Engineer: The target is a bacterial DUF1905 domain-containing protein: MIIVFEAKLWEWDARRADSWVFVSLPADASEDIRELSAEPRRGFGSVRVRVTIGATSWKTSIFPDGSREAYVLPLKRAVREAEGLGVGDTCTVTVELVDF

The starting binder is a nanobody, numbered sequentially along its chain: QVQLQESGGGLVQPGGSLRLSCAASGFTFSDYDMYWVRQAPEKGLEWVSTIMSGEDIPYYKDSVKGRFTVSRDNAKNTLYLQMNSLKPEDAAQYYCAKVNPDSDSNYDGSYSRGQGTQVTVSS

Predicted starting complex, target first:
Amino acid sequence: MIIVFEAKLWEWDARRADSWVFVSLPADASEDIRELSAEPRRGFGSVRVRVTIGATSWKTSIFPDGSREAYVLPLKRAVREAEGLGVGDTCTVTVELVDF
Amino acid sequence: QVQLQESGGGLVQPGGSLRLSCAASGFTFSDYDMYWVRQAPEKGLEWVSTIMSGEDIPYYKDSVKGRFTVSRDNAKNTLYLQMNSLKPEDAAQYYCAKVNPDSDSNYDGSYSRGQGTQVTVSS
């Protein structure tokens, strides 16, 4: 399953200069991922994915966030620097589920 | 050989606090995302928290968010879970875990974990 979406970078705690940065998956895509992952025998609640933003591609995990009713994707500093992205920017994100 | 050893569990009253530790060896600790998971009687394994490598990005299950804090000390090869405002539903065997690597990344479909430490919450 491959999902392409536009997302805005947001930070976990805007009061901290070293806060962590995320994008949120769309709610409908998040529901589809939950249904596909309904019976993970070793599931920790996270889902393994391959992510592409611009020229950067990497493997990571997305995590469920009930307050947003969506999966969230952490964006490490190396990725943000490689793509020239900061908090508040919008980017095109491609997410591919890799555990099937 | 990967080894993970949890400690710091015990008996605590509701509203109390505990700090769990996980001593790690047999792998380059600072390169790996680390997980806390738990298992209550007659339940499956439940994810609690993750701390990602590099930037130490933490993530939490919604029911523990704001009460639990995951941290790591890469110099001591130790993972921690500070548990505050403990509730009866937090009672479980707690395990630390790491994802085993695959050929393309630091992830695969298998995990290594320790033997766990028991957390009991009762008055």
């Amino acid at each position: 399953m491959i999902i392409v979406f536009e997302a805005k970078l947001w930070e976990w705690d805007a009061r901290r200069a070293d806060s962590w940065v995320f994008v949120s998956l769309p709610a409908d895509a998040s529901e589809d991922i939950r249904e596909l992952s309904a019976e993970p025998r070793r599931g920790f609640g996270s889902v393994r994915v391959r992510v592409t933003i611009g020229a950067t591609s990497w493997k990571t995990s997305i995590f469920p966030d009930g307050s947003r009713e969506a999966y969230v994707l952490p964006l490490k500093r190396a990725v943000r620097e490689a793509e020239g992205l900061g908090v508040g920017d919008t980017c095109t994100v491609t997410v591919e589920l890799v555990d099937f | 050989q990967v080894q993970l050893q949890e400690s710091g569990g015990g008996l605590v009253q509701p509203g109390g606090s505990l700090r769990l530790s996980c001593a790690a060896s047999g792998f380059t600790f600072s390169d790996y995302d680390m997980y806390w998971v738990r298992q209550a009687p007659e339940k499956g394994l439940e994810w609690v928290s993750t701390i990602m490598s590099g930037e130490d990005i933490p993530y939490y299950k919604d029911s523990v968010k704001g009460r639990f804090t995951v941290s790591r000390d890469n110099a001591k090869n130790t993972l921690y879970l500070q548990m505050n405002s403990l509730k009866p539903e937090d009672a479980a065997q707690y395990y630390c875990a790491k994802v085993n690597p695959d050929s393309d990344s630091n992830y695969d479909g298998s995990y290594s974990r320790g033997q766990g430490t028991q957390v009991t919450v009762s008055s």

How does it sit?

Analyst: All the structures and outcomes here are computed predictions, with nothing measured. The binder's CDR2 lies across target Trp20, Phe63, Pro74 and Lys76. Its CDR1 Tyr35, framework Val37 and Trp47, and CDR3 Tyr111 gather around target Phe44. CDR3 also reaches target Arg48 and Lys59.

Engineer: Should I prioritize E55Q with S105T when choosing which binders to make?

Analyst: No, predicted binding falls. Binder Glu55 lies against target Lys76 and Arg77 and hydrogen-bonds to the Arg77 backbone, while Ser105 in CDR3 has no steady contact. Removing a negative charge beside basic residues may be the cost, but the variant has no reliable pose to show it.

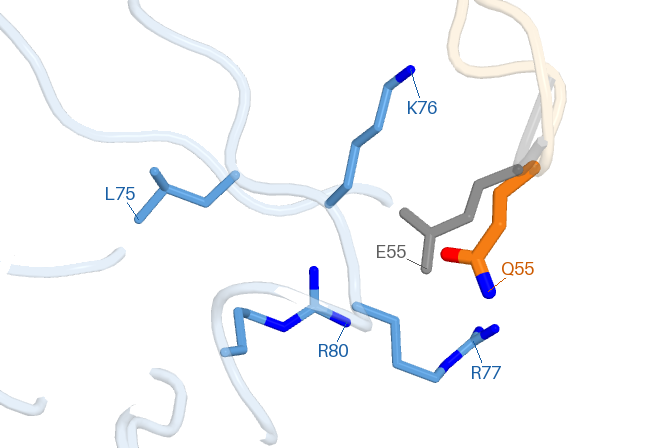
E55Q is overlaid on the earlier pose, with the old side chain gray, the new one orange, and target residues including Lys76 and Arg77 blue. These views use one predicted model apiece and draw its polar contacts as dashes; some don't hold up in repeat predictions, and the text doesn't count them.

Engineer: Is it true that I57W with Y107W would leave binding unaffected?

Analyst: No, binding is predicted to drop. Ile57 in CDR2 rests on target Trp20 and Pro74, and Tyr107 in CDR3 on target Arg48. The tryptophans may be too bulky for these spots, though their placement is uncertain.

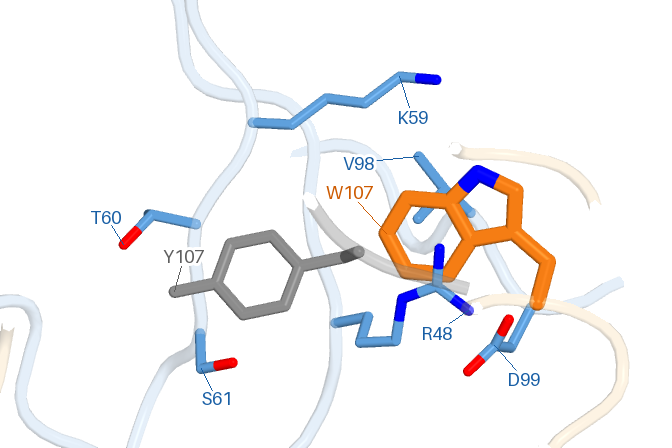
Y107W is overlaid near target Arg48, Lys59 and Asp99.

Engineer: Is D33F with D104I harmful or helpful to the complex?

Analyst: Harmful, by the prediction. Binder Asp33 grazes target Lys76, and binder Asp104 forms a salt bridge with target Lys59. No dependable pose emerges, but hydrophobic replacements cannot pair with either lysine's charge, which plausibly matters.

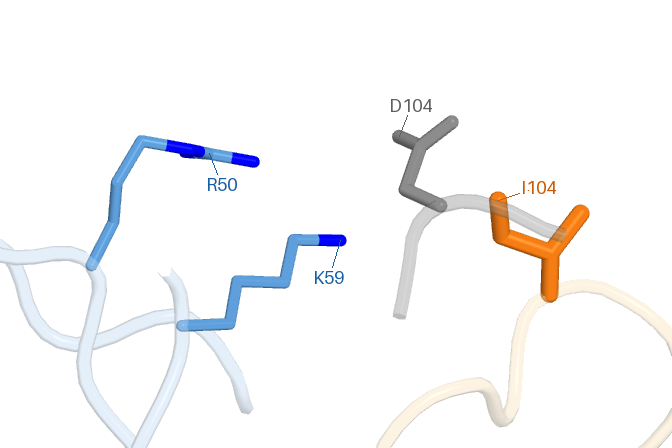
D104I is overlaid beside target Arg50 and Lys59.

Engineer: Judge the I57W and Y59T variant: does binding drop?

Analyst: Yes, predicted binding drops. Besides enlarging binder Ile57 next to target Trp20, this shortens Tyr59 in CDR2, which touches target Phe63, Pro64 and Val72 and hydrogen-bonds to the Pro64 backbone. Threonine probably covers less of that patch, but the new contacts are unresolved and either substitution could be responsible.

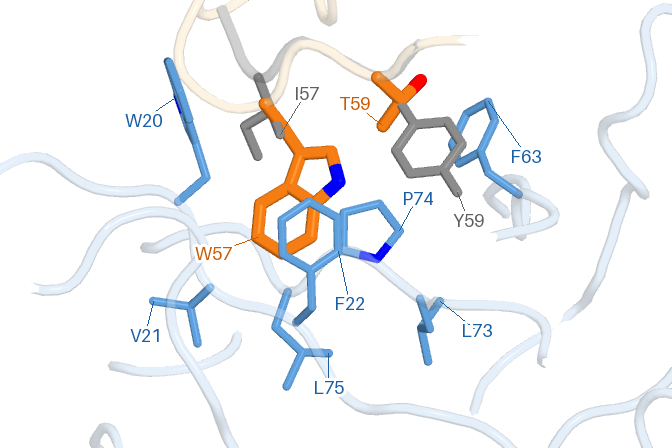
I57W and Y59T are overlaid among target Trp20, Phe63 and Pro74.

Engineer: Where does Y35S with D108W land relative to the running best?

Analyst: Below it in predicted binding. Binder Tyr35 leans on target Phe44, whereas Asp108 in CDR3 has no lasting contact. Serine may leave the phenylalanine less covered, although without a trustworthy pose the added tryptophan remains a suspect too.

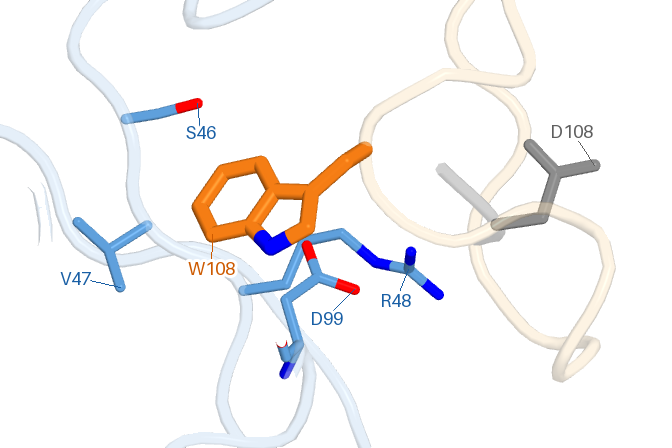
D108W is overlaid near target Ser46, Arg48 and Asp99.

Engineer: Does D56F with D104A make the association less stable?

Analyst: Yes, the modelled association is less stable. Asp56 in CDR2 only brushes target Trp20, and where the phenylalanine would sit is unclear. Alanine at binder position 104 cannot keep the salt bridge to target Lys59, a possible source of the loss.

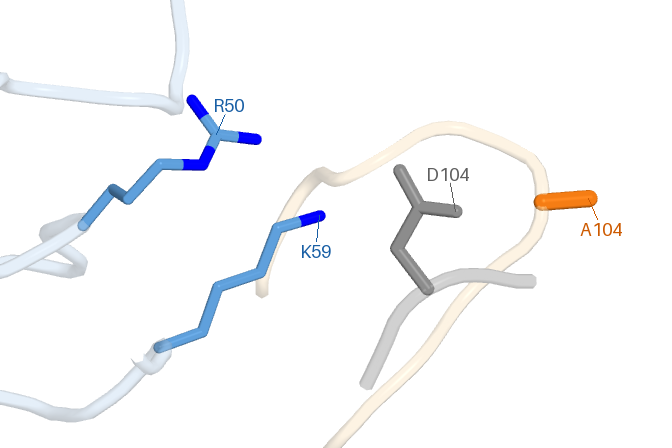
D104A is overlaid beside target Arg50 and Lys59.

Engineer: Should I prioritize D56E with D104E?

Analyst: No, expected binding falls. Both binder positions stay acidic, one near target Trp20 and the other at target Lys59, so keeping the charge is not enough. Side-chain length may matter, though the variant cannot be placed with confidence.

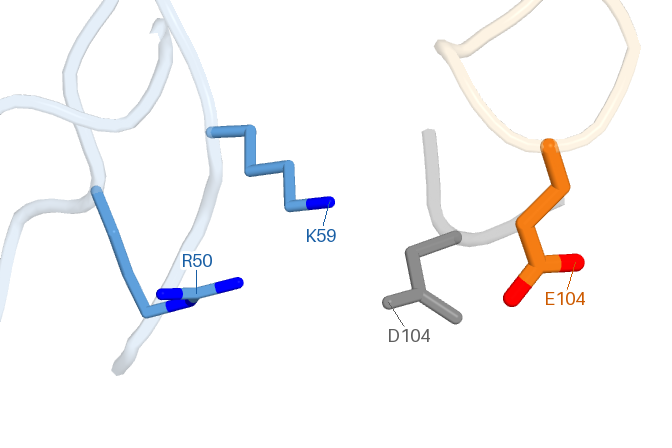
D104E is overlaid next to target Arg50 and Lys59.

Engineer: Would Y59T with Y111I leave binding unaffected?

Analyst: No, computed binding drops. The binder gives up the Tyr59 ring against target Phe63 and the Tyr111 ring against target Arg42 and Phe44. Smaller, branched side chains may fill those spaces poorly, but their contacts are unknown.

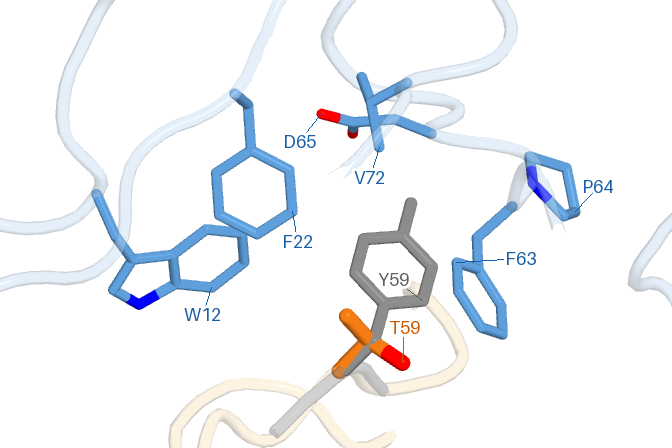
Y59T is overlaid among target Phe63, Pro64 and Val72.

Engineer: Is Y59N with Y111F harmful or helpful?

Analyst: It is predicted to be harmful. Binder position 111, beside target Phe44, keeps its ring and loses its hydroxyl. Position 59 becomes small and polar, which seems a poor match for target Phe63 and Val72. The pose is unsettled, and the two effects cannot be separated.

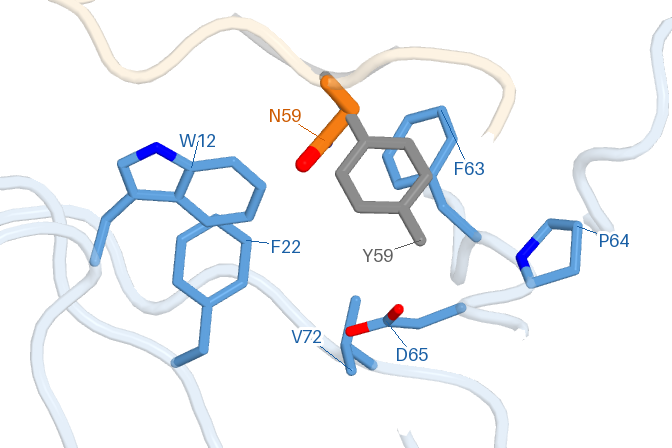
Y59N is overlaid near target Phe22, Phe63 and Val72.

Engineer: Judge P58L with D102R: does binding drop?

Analyst: Yes, it drops in the prediction. Binder Pro58 sits against target Trp20, and binder Asp102 skims target Lys59. Leucine may loosen CDR2, and arginine may be repelled by the lysine, but there is no reliable pose to confirm either. The starting design remains the running best.

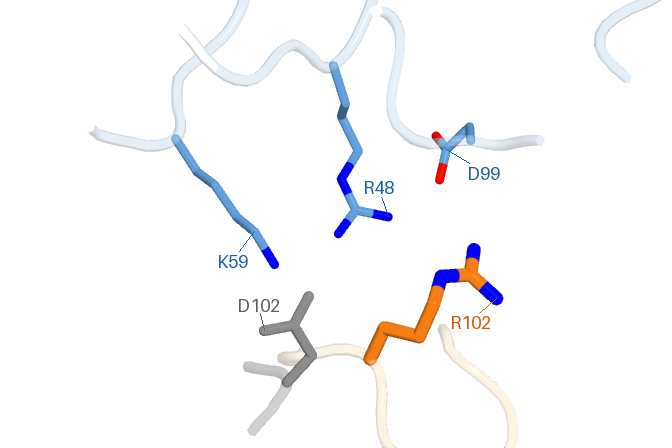
D102R is overlaid near target Arg48, Lys59 and Asp99.

Engineer: Where does N100D with Y107R land?

Analyst: Above the running best in predicted binding, so both substitutions carry forward. Binder position 107 trades tyrosine's contact with target Arg48 for arginine's packing and salt bridge with target Asp99. Binder Tyr35 also gains a hydrogen bond to target Ser61. The new charge pair is a plausible cause. Position 100 in CDR3 has no steady contact before or after, but could influence the loop's shape.

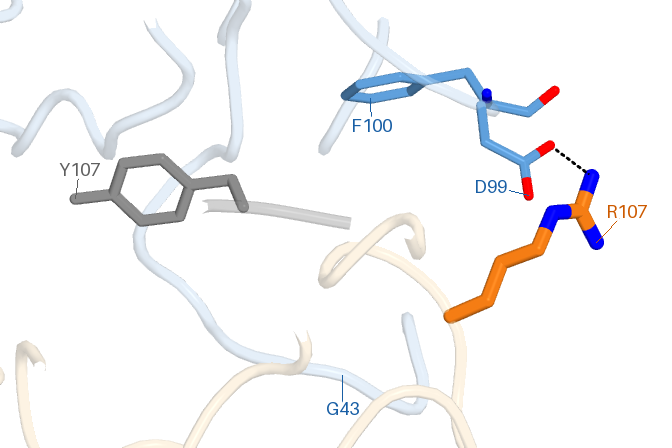
Y107R is shown near target Gly43, Asp99 and Phe100, with the old binder laid onto the new pose.

Engineer: Does Y59I with S103A make the association less stable?

Analyst: No, it is predicted to become more stable, and this is the new running best. Going into this trial, binder Tyr59 touches target Phe22, Phe63 and Val72; isoleucine instead meets Phe63 and Pro74. Binder Ala103 lightly touches target Lys59, where serine had no steady contact, and binder Tyr35 gains packing against target Phe63. Isoleucine may suit this nonpolar patch better than threonine or asparagine, though each comes with a second substitution.

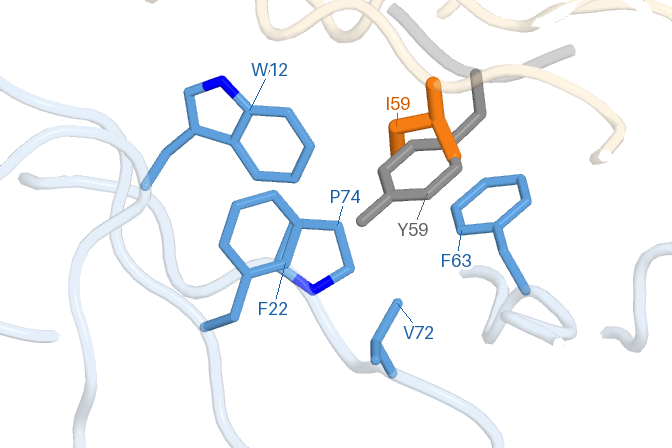
Y59I is shown among target Phe22, Phe63, Val72 and Pro74.

Engineer: Should I prioritize M52W with V99Q?

Analyst: No, predicted binding falls a long way. Met52 in CDR2 fits among target Phe63, Pro74 and Lys76, and Val99 in CDR3 rests against target Arg48. A rigid tryptophan may not fit where flexible methionine does, and glutamine puts a polar group in place of a compact hydrophobic one. Neither can be positioned reliably.

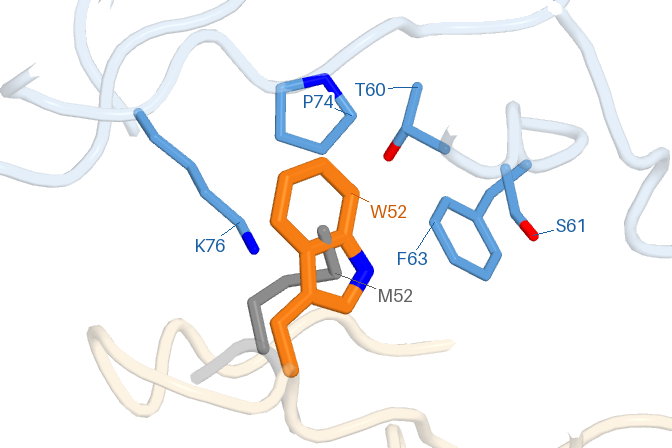
M52W is shown among target Phe63, Pro74 and Lys76.

Engineer: Is it true that P101D with Y111F would leave binding unaffected?

Analyst: No, modelled binding drops. Binder Pro101 only grazes target Arg48 and Lys59, while aspartate forms a salt bridge with the first and lies against the second. Binder position 111 keeps its contact with target Phe44. Elsewhere, hydrogen bonds to target Arg48 and Arg50 appear, but binder Tyr35 leaves target Phe63, binder Ile57 leaves target Phe22, and binder Asp104 loses a salt bridge to target Arg50. Those losses, or the loss of proline's rigidity, may outweigh the gains.

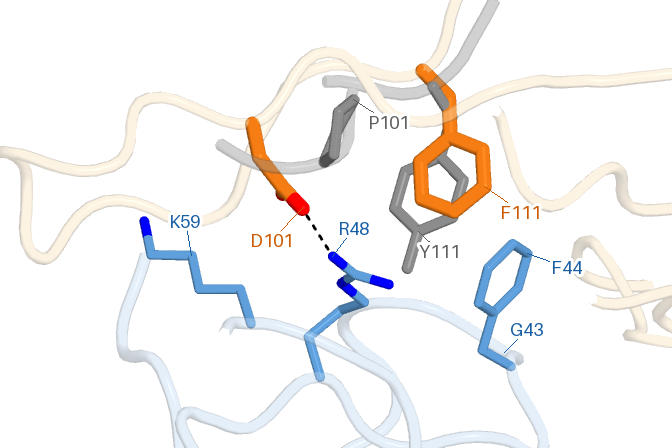
P101D and Y111F are shown with target Phe44, Arg48 and Lys59.

Engineer: Is D56Y with I57Y harmful or helpful?

Analyst: Harmful, as modelled. Binder position 56 still only brushes target Trp20. Binder Ile57 touches target Trp20 and Phe22; tyrosine instead touches Trp20, Val21 and Pro74, and hydrogen-bonds to target Arg80 and the Val21 and Leu75 backbones. Binder Tyr35 and Asp62 gain contacts too. However, binder Met52 loses target Phe63, and binder Glu55 loses its salt bridge to Arg80. The larger ring may disturb its neighbours, but the contacts alone do not settle the reason.

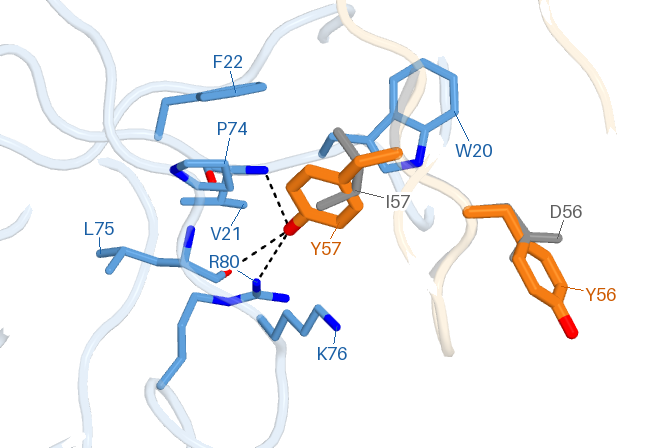
I57Y and D56Y are shown near target Trp20, Val21, Pro74 and Arg80.

Engineer: Judge Y35R with R107Y: does binding drop?

Analyst: No, predicted binding climbs, and both are kept. Binder Arg107 pairs with target Asp99 but also sits near the positive target Arg41. The restored tyrosine lies against target Phe44 and hydrogen-bonds to its backbone. Binder position 35 moves from target Ser61 and Phe63 to Phe44, although its arginine is close to the like charge of target Arg48.

Binder Asn106 also joins Phe44, binder Asp62 meets target Asp65, and the binder's Ala103 backbone bonds to Arg48. Binder Met52, Val99 and Asp104 lose contact with target Phe63, Arg48 and Arg50, respectively. Fuller enclosure of Phe44 may more than compensate.

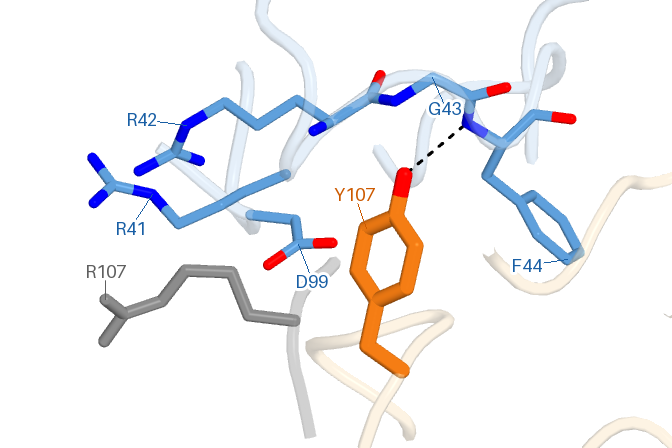
R107Y is shown near target Arg41, Phe44 and Asp99.

Engineer: Where does D102E with D104N land?

Analyst: Above the running best in the prediction, and it takes over. Binder Glu102 keeps the aspartate's backbone hydrogen bond to target Lys59 and adds a salt bridge. Binder position 104 exchanges its own salt bridge to that lysine for a hydrogen bond, touches target Val98, and bonds backbone to backbone with target Asp99. Binder Tyr107 gains a hydrogen bond to the target's Arg41 backbone. The longer glutamate seems to take over the charge pairing, letting a neutral asparagine approach the acidic Asp99. The earlier substitutions at 104 lack that support.

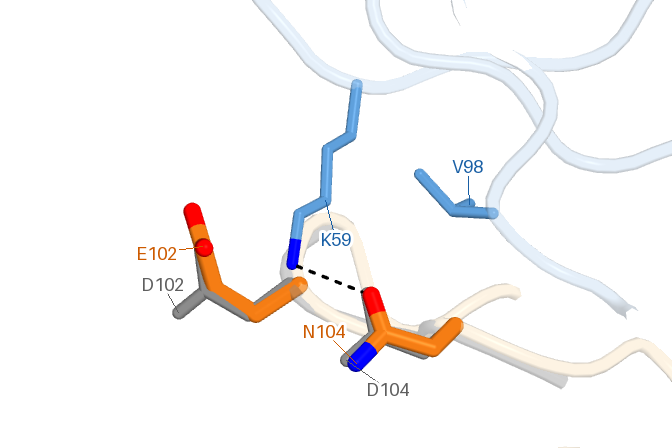
D104N and D102E are shown with target Lys59 and Val98.

Engineer: Does T50R with Y107F make the association less stable?

Analyst: Yes, far less stable by the prediction. Thr50 in CDR2 sits against target Phe63, where a long, charged arginine probably fits badly. Binder Tyr107 lies on target Arg42 and Phe44 and bonds to the Arg41 backbone, a bond that removing the hydroxyl may break. The variant has no dependable pose, and neither substitution is isolated.

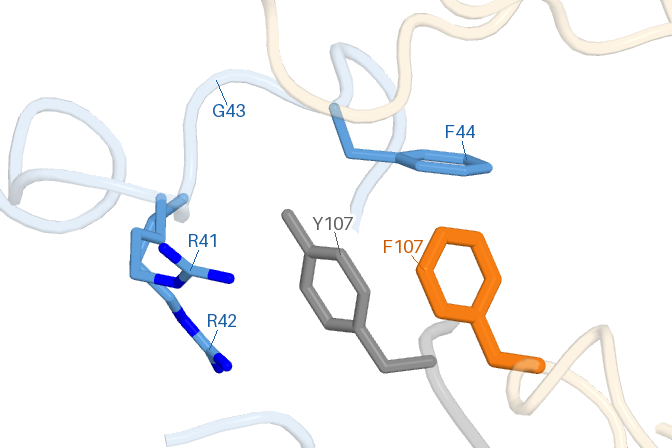
Y107F is overlaid beside target Arg41, Arg42 and Phe44.

Engineer: Which design is best overall?

Analyst: The one carrying Y35R, Y59I, N100D, D102E, S103A and D104N, with tyrosine back at 107. Its interface is confidently modelled, and its predicted binding is far better than the starting design's.

Its sequence is: QVQLQESGGGLVQPGGSLRLSCAASGFTFSDYDMRWVRQAPEKGLEWVSTIMSGEDIPIYKDSVKGRFTVSRDNAKNTLYLQMNSLKPEDAAQYYCAKVDPEANSNYDGSYSRGQGTQVTVSS

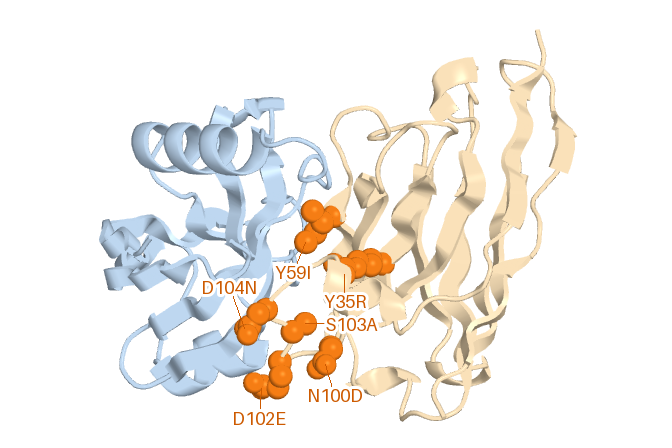
The final complex shows the target in pale blue and the binder in pale orange, with side chains that differ from the start as orange spheres.

Engineer: What does this target want from a binder?

Analyst: The predictions favor covering its aromatic residues. Target Phe44 is enclosed by binder Arg35, Val37, Leu45, Trp47, Asn106 and Tyr107, with tyrosine offering both a ring and a hydrogen bond. Target Trp20, Phe63 and Pro74 suit the modestly sized, mostly nonpolar side chains of binder Thr50, Met52, Ile57, Pro58 and Ile59.

Around those patches, they favor well-placed charge partners: binder Asp33 for target Lys76, binder Glu55 for target Arg80, binder Glu102 for target Lys59, and binder Lys65 for target Asp65. CDR3 adds backbone hydrogen bonds to target Arg48, and its neutral, polar residues at 104 to 106 engage target Asp99.

They disfavor variants with added bulk at binder positions 50, 52 or 57, small polar residues at 59, or replacements for Glu55, Pro58, Pro101 or Tyr111. Because the substitutions come in pairs, these preferences are inferences. Extra contacts do not ensure better predicted binding, so check what the neighbouring residues lose.